# Side-chain swaps in a nanobody against a DUF3168 domain-containing protein

The target was a DUF3168 domain-containing protein from Hyphomicrobiales.

Target sequence: MGRAVIDPSLALQTALRAHLIADPAVTPLVDPASIRDGAMRPDELPAILFGAGSIMMHGRASGGQFVATVFLDLHVWAIEDGLDRAKHIGAAVARRLMDWPTGDGFALDDFKHSRTVWPRDPDPKFGHGVLSIEAVVRWSI

Starting nanobody, numbered sequentially along the chain: DVQLQASGGGSVQAGGSLRLSCVASQNIANFEFVGWYRQVPGSQRERVALIFDKTTNYAGSVEGRFTISRDNAKNSIYLQMNNLKPEDSAVYYCRAYDDGSYWGQGTQVTVSS

Co-folded model of the target and the binder:
Amino acid sequence: MGRAVIDPSLALQTALRAHLIADPAVTPLVDPASIRDGAMRPDELPAILFGAGSIMMHGRASGGQFVATVFLDLHVWAIEDGLDRAKHIGAAVARRLMDWPTGDGFALDDFKHSRTVWPRDPDPKFGHGVLSIEAVVRWSI
Amino acid sequence: DVQLQASGGGSVQAGGSLRLSCVASQNIANFEFVGWYRQVPGSQRERVALIFDKTTNYAGSVEGRFTISRDNAKNSIYLQMNNLKPEDSAVYYCRAYDDGSYWGQGTQVTVSS
Repeated sequence: MGRAVIDPSLALQTALRAHLIADPAVTPLVDPASIRDGAMRPDELPAILFGAGSIMMHGRASGGQFVATVFLDLHVWAIEDGLDRAKHIGAAVARRLMDWPTGDGFALDDFKHSRTVWPRDPDPKFGHGVLSIEAVVRWSI
Repeated sequence: DVQLQASGGGSVQAGGSLRLSCVASQNIANFEFVGWYRQVPGSQRERVALIFDKTTNYAGSVEGRFTISRDNAKNSIYLQMNNLKPEDSAVYYCRAYDDGSYWGQGTQVTVSS
């Protein structure tokens, strides 16, 4: 198909964002505009942010394709007393991630939500969860 | 700069219908998503209906009763509201989003029992 150069982590992030926005169980909990890229806790909560990802290249597959494992974190943020709200959001996201996202320019050979942690924020009114994703992405130049 | 003009609100008895309209000053096909939200005093705005790409989603409380649609030729977004209930009473806001949110001014819907 196309010969577009693709960053597999950006491609996965874009597909994941669309995957979450399309889900009627996630969007009542987190506004679609607050499911986005971001480096820091946002001013508008609750939110789901895509953290910096990393790529482990596996080299080339037959037919001139590239294969890599992409590691990507989703950050859930909420204002709450304790972690109740953030955990409800995290549960909805985790259920949605049982379905594989799709997107243009790549295919997934594997996709999983591998881990969730609930870091304590220095400001106790904030709930924070990190859902770690691993995917094996195959694409062509 | 995008401007949205909402209309079609009003008072209606329970079981009735209303159709909300929202006209945009720019081509609505350029927005990542469009939707309708509602707000009662003292609460946050809540999503009622959303069009993202070729999919729609609805709040569970309105599913089967409300239908969102758009007409790109008229730069308009609609919300058909059927079988209205008193709990649907709110100010309804249309929204368009692409790298920033644009909101209509709101239109009041009041459903009396």

All structures and effects reported here came from computational prediction, and none was measured.

## The binder loops around target Pro32 and Ala33

Design 1 made four swaps in the starting nanobody, the initial reference: glutamate 32 to aspartate, phenylalanine 33 to isoleucine, tyrosine 97 to histidine and glycine 100 to lysine. Glu32 had formed a salt bridge with target Arg17, Phe33 had lain against target Pro32 and Ala33, Tyr97 had also met Ala33, and Gly100 had no consistent partner. The variant showed greatly reduced predicted binding. It could not be placed reliably on the target, and no single swap could be blamed.

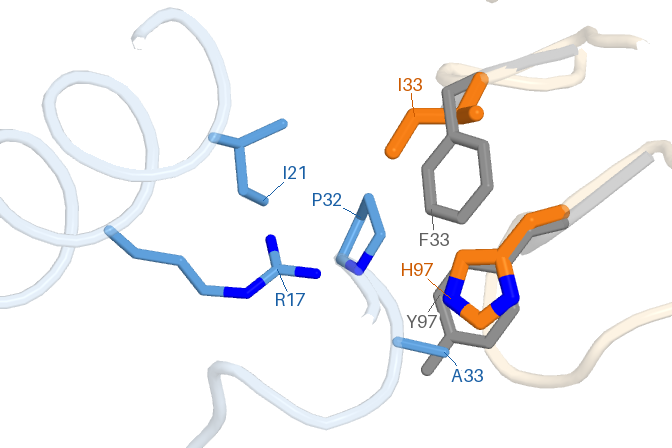
Phenylalanine 33 to isoleucine and tyrosine 97 to histidine, with old side chains gray, new ones orange, and target Arg17, Ile21, Pro32 and Ala33 blue. The close-ups each come from a single predicted structure, whose polar contacts are dashed; a bond that most other predictions lack is treated as absent in the text.

Design 2 changed leucine 50 to phenylalanine in CDR2, where the leucine had rested on target Pro32. This variant was predicted to be a much weaker binder than the reference. No dependable binding mode emerged, possibly because a rigid aromatic ring did not fit the space beside the proline.

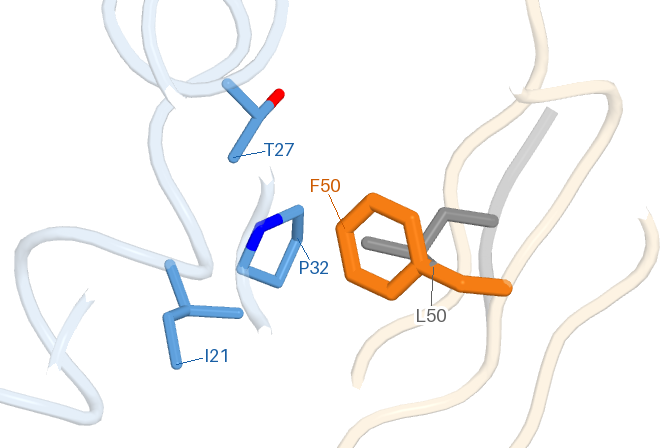
Leucine 50 to phenylalanine, with target Ile21, Thr27 and Pro32.

Design 3 combined phenylalanine 52 to methionine, threonine 55 to serine, arginine 95 to lysine and tyrosine 97 to phenylalanine. Phe52 had covered target Ala18 and Ile21, Thr55 had grazed target Ala22, Arg95 had paired with target Asp31, and Tyr97 had met target Ala33. Predicted binding strength was far lower than for the reference. The complex was too uncertain to show why these chemically conservative swaps were together so costly.

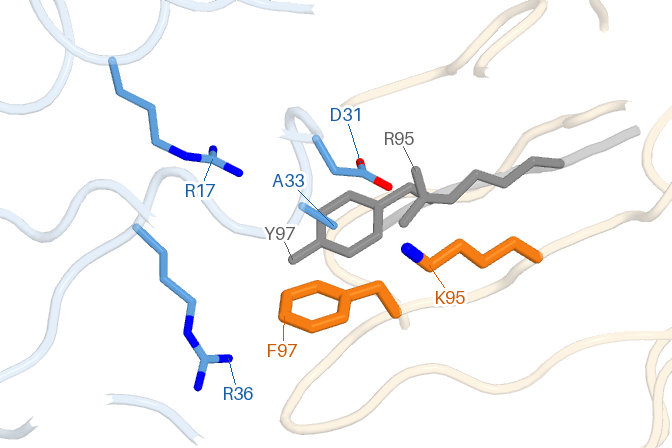
Arginine 95 to lysine and tyrosine 97 to phenylalanine, with target Arg17, Asp31, Ala33 and Arg36.

Design 4 changed serine 101 to tyrosine at a CDR3 position that had only brushed target Ala33. The prediction was a large reduction in binding. The new contacts could not be assigned, but a bulky ring may have crowded this edge of the interface.

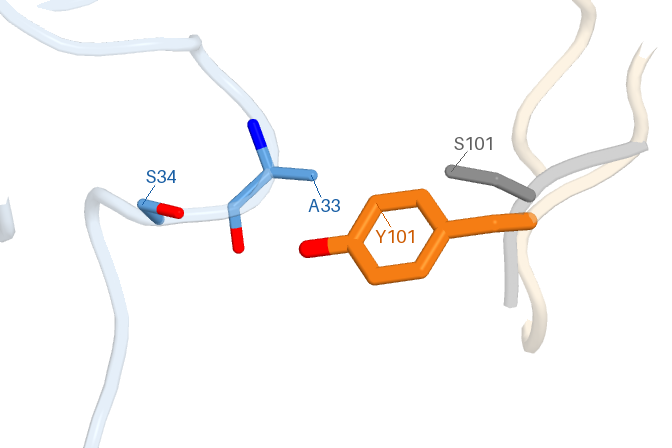
Serine 101 to tyrosine, with target Ala33 and Ser34.

## The salt bridges and the CDR2 face

Design 5 carried glutamate 32 to tyrosine, phenylalanine 52 to valine, asparagine 57 to isoleucine and arginine 95 to glutamate. Glu32 and Arg95 had bridged to target Arg17 and Asp31, and Phe52 had covered target Ala18 and Ile21. Asn57 had hydrogen-bonded to the backbone of target Ile21 and touched target Pro24. Calculations indicated that the swaps strongly disfavored complex formation. No trustworthy arrangement resulted. Removing both charge pairs and placing an acid near target Asp31 plausibly contributed.

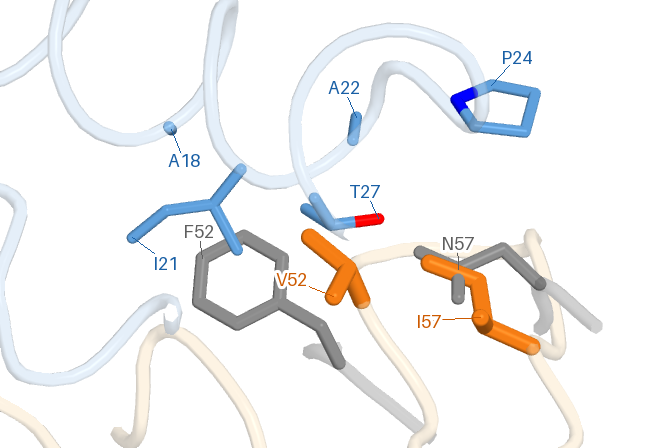
Asparagine 57 to isoleucine and phenylalanine 52 to valine, with target Ala18, Ile21, Ala22, Pro24 and Thr27.

Design 6 changed leucine 50 to tyrosine, opposite target Pro32. Predicted binding was severely impaired, and the binder's placement became uncertain. The parallel with phenylalanine suggested that ring bulk was the difficulty, with or without a hydroxyl.

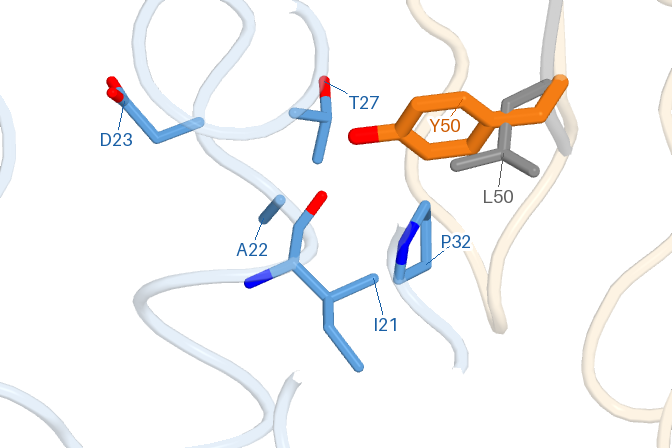
Leucine 50 to tyrosine, with target Ile21, Thr27 and Pro32.

Design 7 changed asparagine 57 to glycine, at the position that had met target Pro24 and the Ile21 backbone. The variant showed reduced predicted binding and no well-defined complex. Glycine has no side chain to supply the hydrogen bond and also makes the backbone more flexible, either of which could have mattered.

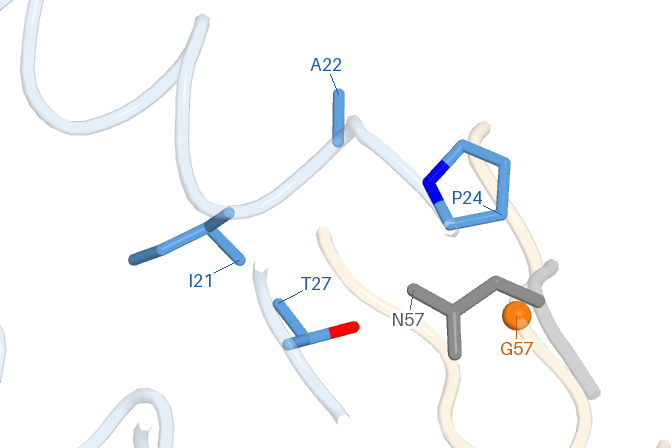
Asparagine 57 to glycine, with target Ile21, Ala22, Pro24 and Thr27.

Design 8 changed glutamate 32 to arginine, replacing the CDR1 partner of target Arg17. It was predicted to be a far weaker binder than the reference. Although its geometry remained unresolved, the likely cause was the exchange of a salt bridge for repulsion between two arginines.

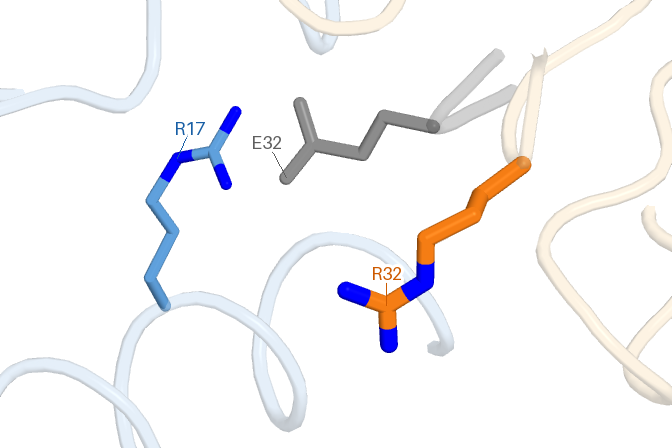
Glutamate 32 to arginine, with target Arg17.

Design 9 changed leucine 50 to serine, again at the contact with target Pro32. Computed binding strength fell far below that of the reference, and no reliable contacts could be read. Serine was probably too small and polar to cover the proline. Together with the aromatic swaps, this pointed to a need for a medium-sized aliphatic side chain.

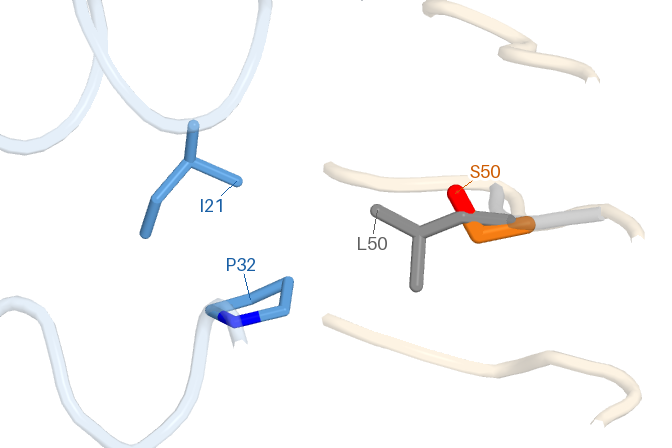
Leucine 50 to serine, with target Ile21 and Pro32.

Design 10 combined glutamate 32 to aspartate, phenylalanine 33 to isoleucine, asparagine 57 to valine and arginine 95 to methionine. On the target, the old residues had respectively engaged Arg17, the Pro32–Ala33 loop, Ile21 with Pro24, and Asp31. The prediction was a steep drop in binding, without a settled orientation. Valine could not reproduce the side-chain hydrogen bond, nor methionine the salt bridge, but their separate costs were unknown.

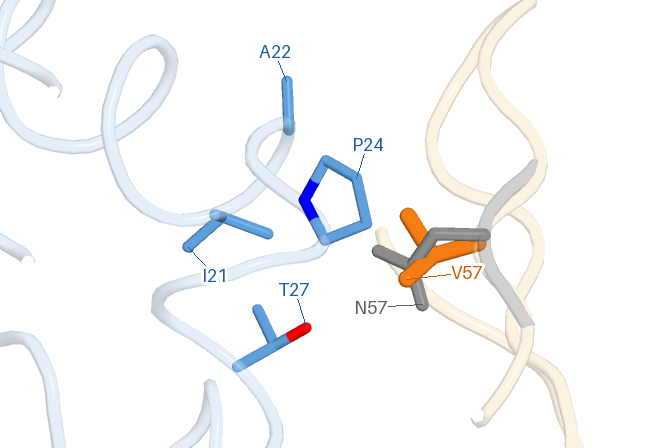
Asparagine 57 to valine, with target Ile21, Ala22, Pro24 and Thr27.

## Target Arg17 and the Asp31–Ala33 loop

Design 11 carried glutamate 32 to lysine, leucine 50 to isoleucine, arginine 95 to histidine and tyrosine 97 to tryptophan. The old target partners were Arg17, Pro32, Asp31 and Ala33, respectively. Calculations indicated that this set strongly disfavored complex formation. No interpretable interface remained. Lysine facing target Arg17 echoed the charge reversal of design 8, though the other swaps may have shared the blame.

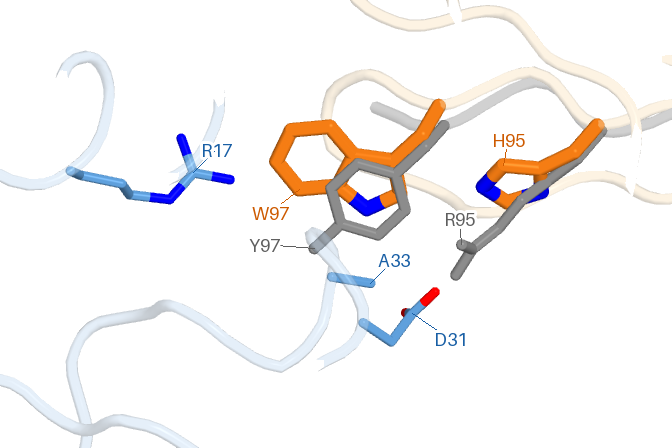
Tyrosine 97 to tryptophan and arginine 95 to histidine, with target Arg17, Asp31 and Ala33.

Design 12 carried glutamate 32 to aspartate, phenylalanine 33 to isoleucine, leucine 50 to isoleucine and tyrosine 97 to glutamate. Glu32 had paired with target Arg17, while the other three had lain against target Pro32 or Ala33. Predicted binding was improved, and this design became the reference.

The binder shifted on the target. Asp32 kept the salt bridge and also lay against target Arg17, Ile33 met target Ala33, Ile50 met target Pro32, and Glu97 only skimmed target Ala33 and Arg36. In the binder framework, Tyr37 gained packing against target Asp31, while Arg47 moved its hydrogen bond to the backbone of target Thr27 and its packing from target Pro28 to Pro32. Binder Asn57 left target Pro24. The more compact side chains may have allowed this reseating. The swaps at 32 and 33 had also appeared in designs 1 and 10, so they did not guarantee a gain.

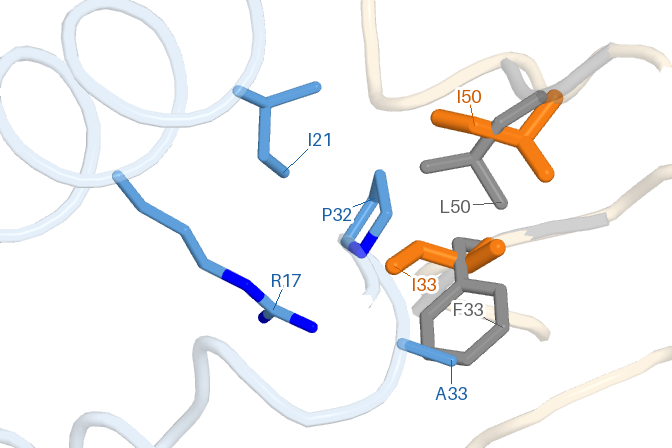
Phenylalanine 33 to isoleucine and leucine 50 to isoleucine, with target Arg17, Ile21, Pro32 and Ala33.

## The target helix and the interface rim

Design 13 combined phenylalanine 52 to glutamine, lysine 54 to arginine, asparagine 57 to isoleucine and glutamate 97 to valine. Phe52 had spanned target Thr14, Arg17, Ala18 and Ile21, and Lys54 had paired with target Asp104. Asn57 had hydrogen-bonded to target Ile21 and Thr27, and Glu97 had skimmed target Ala33 and Arg36. The variant showed sharply reduced predicted binding and could not be positioned with confidence. Loss of the ring against the helix and of the asparagine's hydrogen bonds offered plausible explanations.

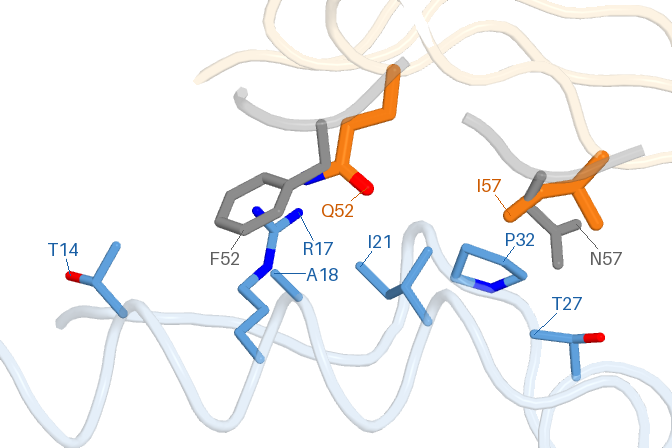
Phenylalanine 52 to glutamine and asparagine 57 to isoleucine, with target Thr14, Arg17, Ala18, Ile21 and Thr27.

Design 14 combined isoleucine 33 to leucine, lysine 54 to histidine, asparagine 57 to threonine and arginine 95 to tyrosine. On the target, the old residues had respectively engaged Ala33, Asp104, Ile21 with Thr27, and Asp31 with Glu44. It was predicted to be a much weaker binder than the reference. Its contacts were indeterminate, but removing two positive charges that had faced target acids probably contributed.

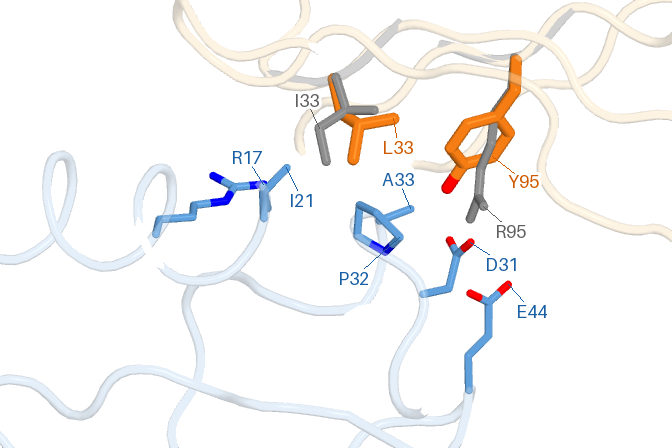
Isoleucine 33 to leucine and arginine 95 to tyrosine, with target Asp31, Pro32, Ala33 and Glu44.

Design 15 changed threonine 55 to valine, where the threonine had rested on target Ala22. Predicted binding strength was about level with the reference, and the swap was not retained. Valine reached target Ala18 and Ile21 as well as Ala22. A methyl in place of a hydroxyl seemed compatible with this nonpolar helix face, but the wider contact brought no clear benefit.

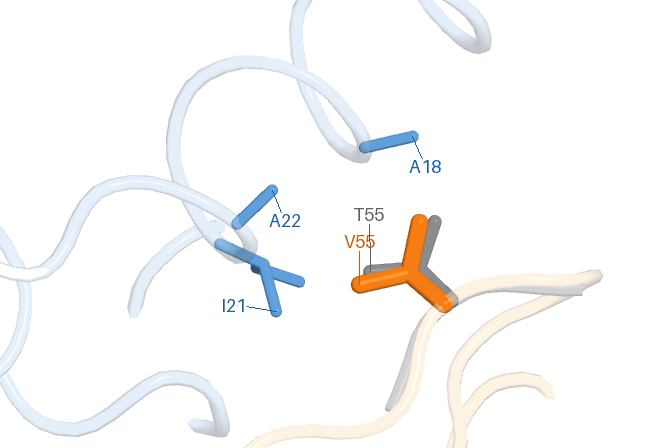
Threonine 55 to valine, with target Ala18, Ile21 and Ala22.

Design 16 changed aspartate 98 to asparagine at a CDR3 position with no persistent target contact. The prediction was enhanced binding, and this design became the reference. Asn98 likewise had no stable partner, so contacts did not explain the gain. Removing a negative charge beside binder Glu97 may have eased repulsion within the loop.

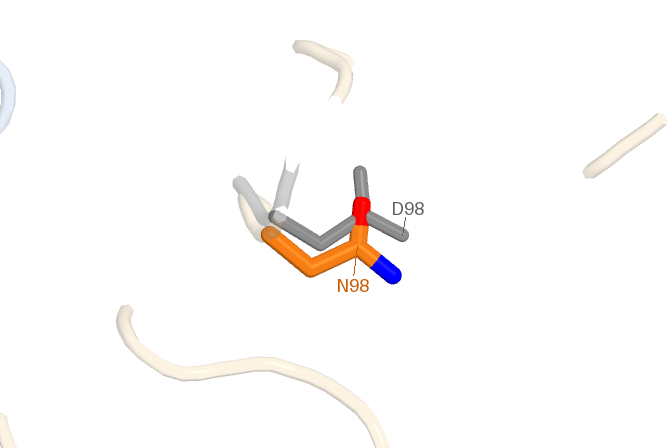
Aspartate 98 to asparagine, with no target residue near enough to be drawn.

Design 17 combined threonine 55 to valine, threonine 56 to leucine, aspartate 99 to glycine and glycine 100 to lysine. Only Thr55 had consistently touched the target, at Ala22. Calculations indicated that the swaps favored complex formation, and all four entered the reference. Val55 again covered target Ala18, Ile21 and Ala22, the other three made no lasting contact, and binder Arg47 lost a salt bridge to target Asp31. Because valine alone had been neutral in the earlier background, the gain may have involved loop shape or a less acidic CDR3.

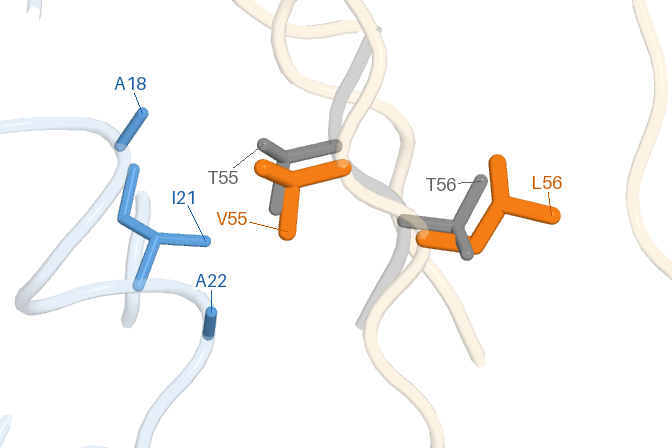
Threonine 55 to valine and threonine 56 to leucine, with target Ala18, Ile21 and Ala22.

Design 18 combined alanine 29 to aspartate, aspartate 53 to glutamate, valine 55 to isoleucine and glutamate 97 to histidine. Ala29 and Asp53 had lacked regular partners, Val55 had covered target Ala18, Ile21 and Ala22, and Glu97 had skimmed target Ala33 and Arg36. Predicted binding was impaired, and the reference stood.

Asp29 remained unengaged, Glu53 grazed target Thr14, Ile55 lost target Ile21, and His97 settled against target Ala33. Elsewhere, binder Asp32 lost its packing against target Arg17, and binder Lys54 its salt bridge to target Asp104. These losses may have outweighed the new contacts.

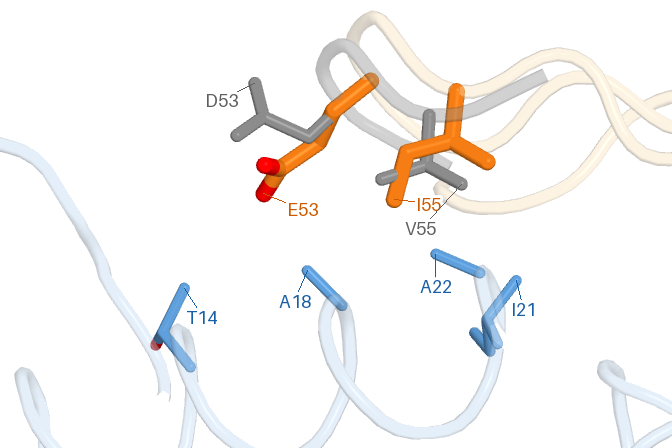
Valine 55 to isoleucine and aspartate 53 to glutamate, with target Thr14, Ala18, Ile21 and Ala22.

## The interface as a whole

Design 17 was the best overall, carrying the swaps of designs 12, 16 and 17. Its predicted binding was far better than that of the starting nanobody, and its interface was modelled with moderate confidence.

Final sequence: DVQLQASGGGSVQAGGSLRLSCVASQNIANFDIVGWYRQVPGSQRERVAIIFDKVLNYAGSVEGRFTISRDNAKNSIYLQMNNLKPEDSAVYYCRAENGKSYWGQGTQVTVSS

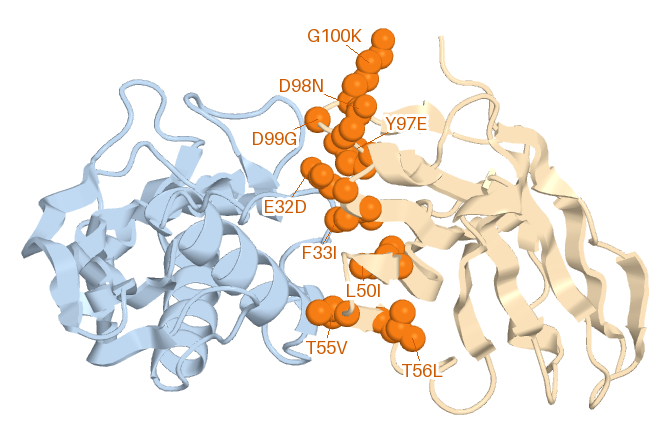
The final complex, with the target pale blue, the binder pale orange, and side chains that differ from the start as orange spheres.

The predictions favored nonpolar cover for two target patches. At the Pro32–Ala33 loop, this came from binder Ile33 and a medium-sized aliphatic residue at 50. On the helix around target Ala18, Ile21 and Ala22, it came from binder Phe52 and a small branched residue at 55.

Around these patches, the favored designs had an acid at binder position 32 for target Arg17, Lys54 for target Asp104, and Arg95 for target Asp31 and Glu44. Binder Asn57 hydrogen-bonded to target Ile21 and Thr27, framework Tyr37 to target Asp31, and framework Arg47 to the backbone of target Thr27. Binder positions 33, 52, 54 and 95 were changed only in combinations, and 37 and 47 never, so their requirements were less certain. Away from the contacts, asparagine was preferred to aspartate at binder position 98.

In the binder, the predictions disfavored a positive charge at 32, aromatic residues or serine at 50, glycine at 57 and tyrosine at 101. Every design that replaced Phe52, Asn57 or Arg95 was also predicted to bind less well.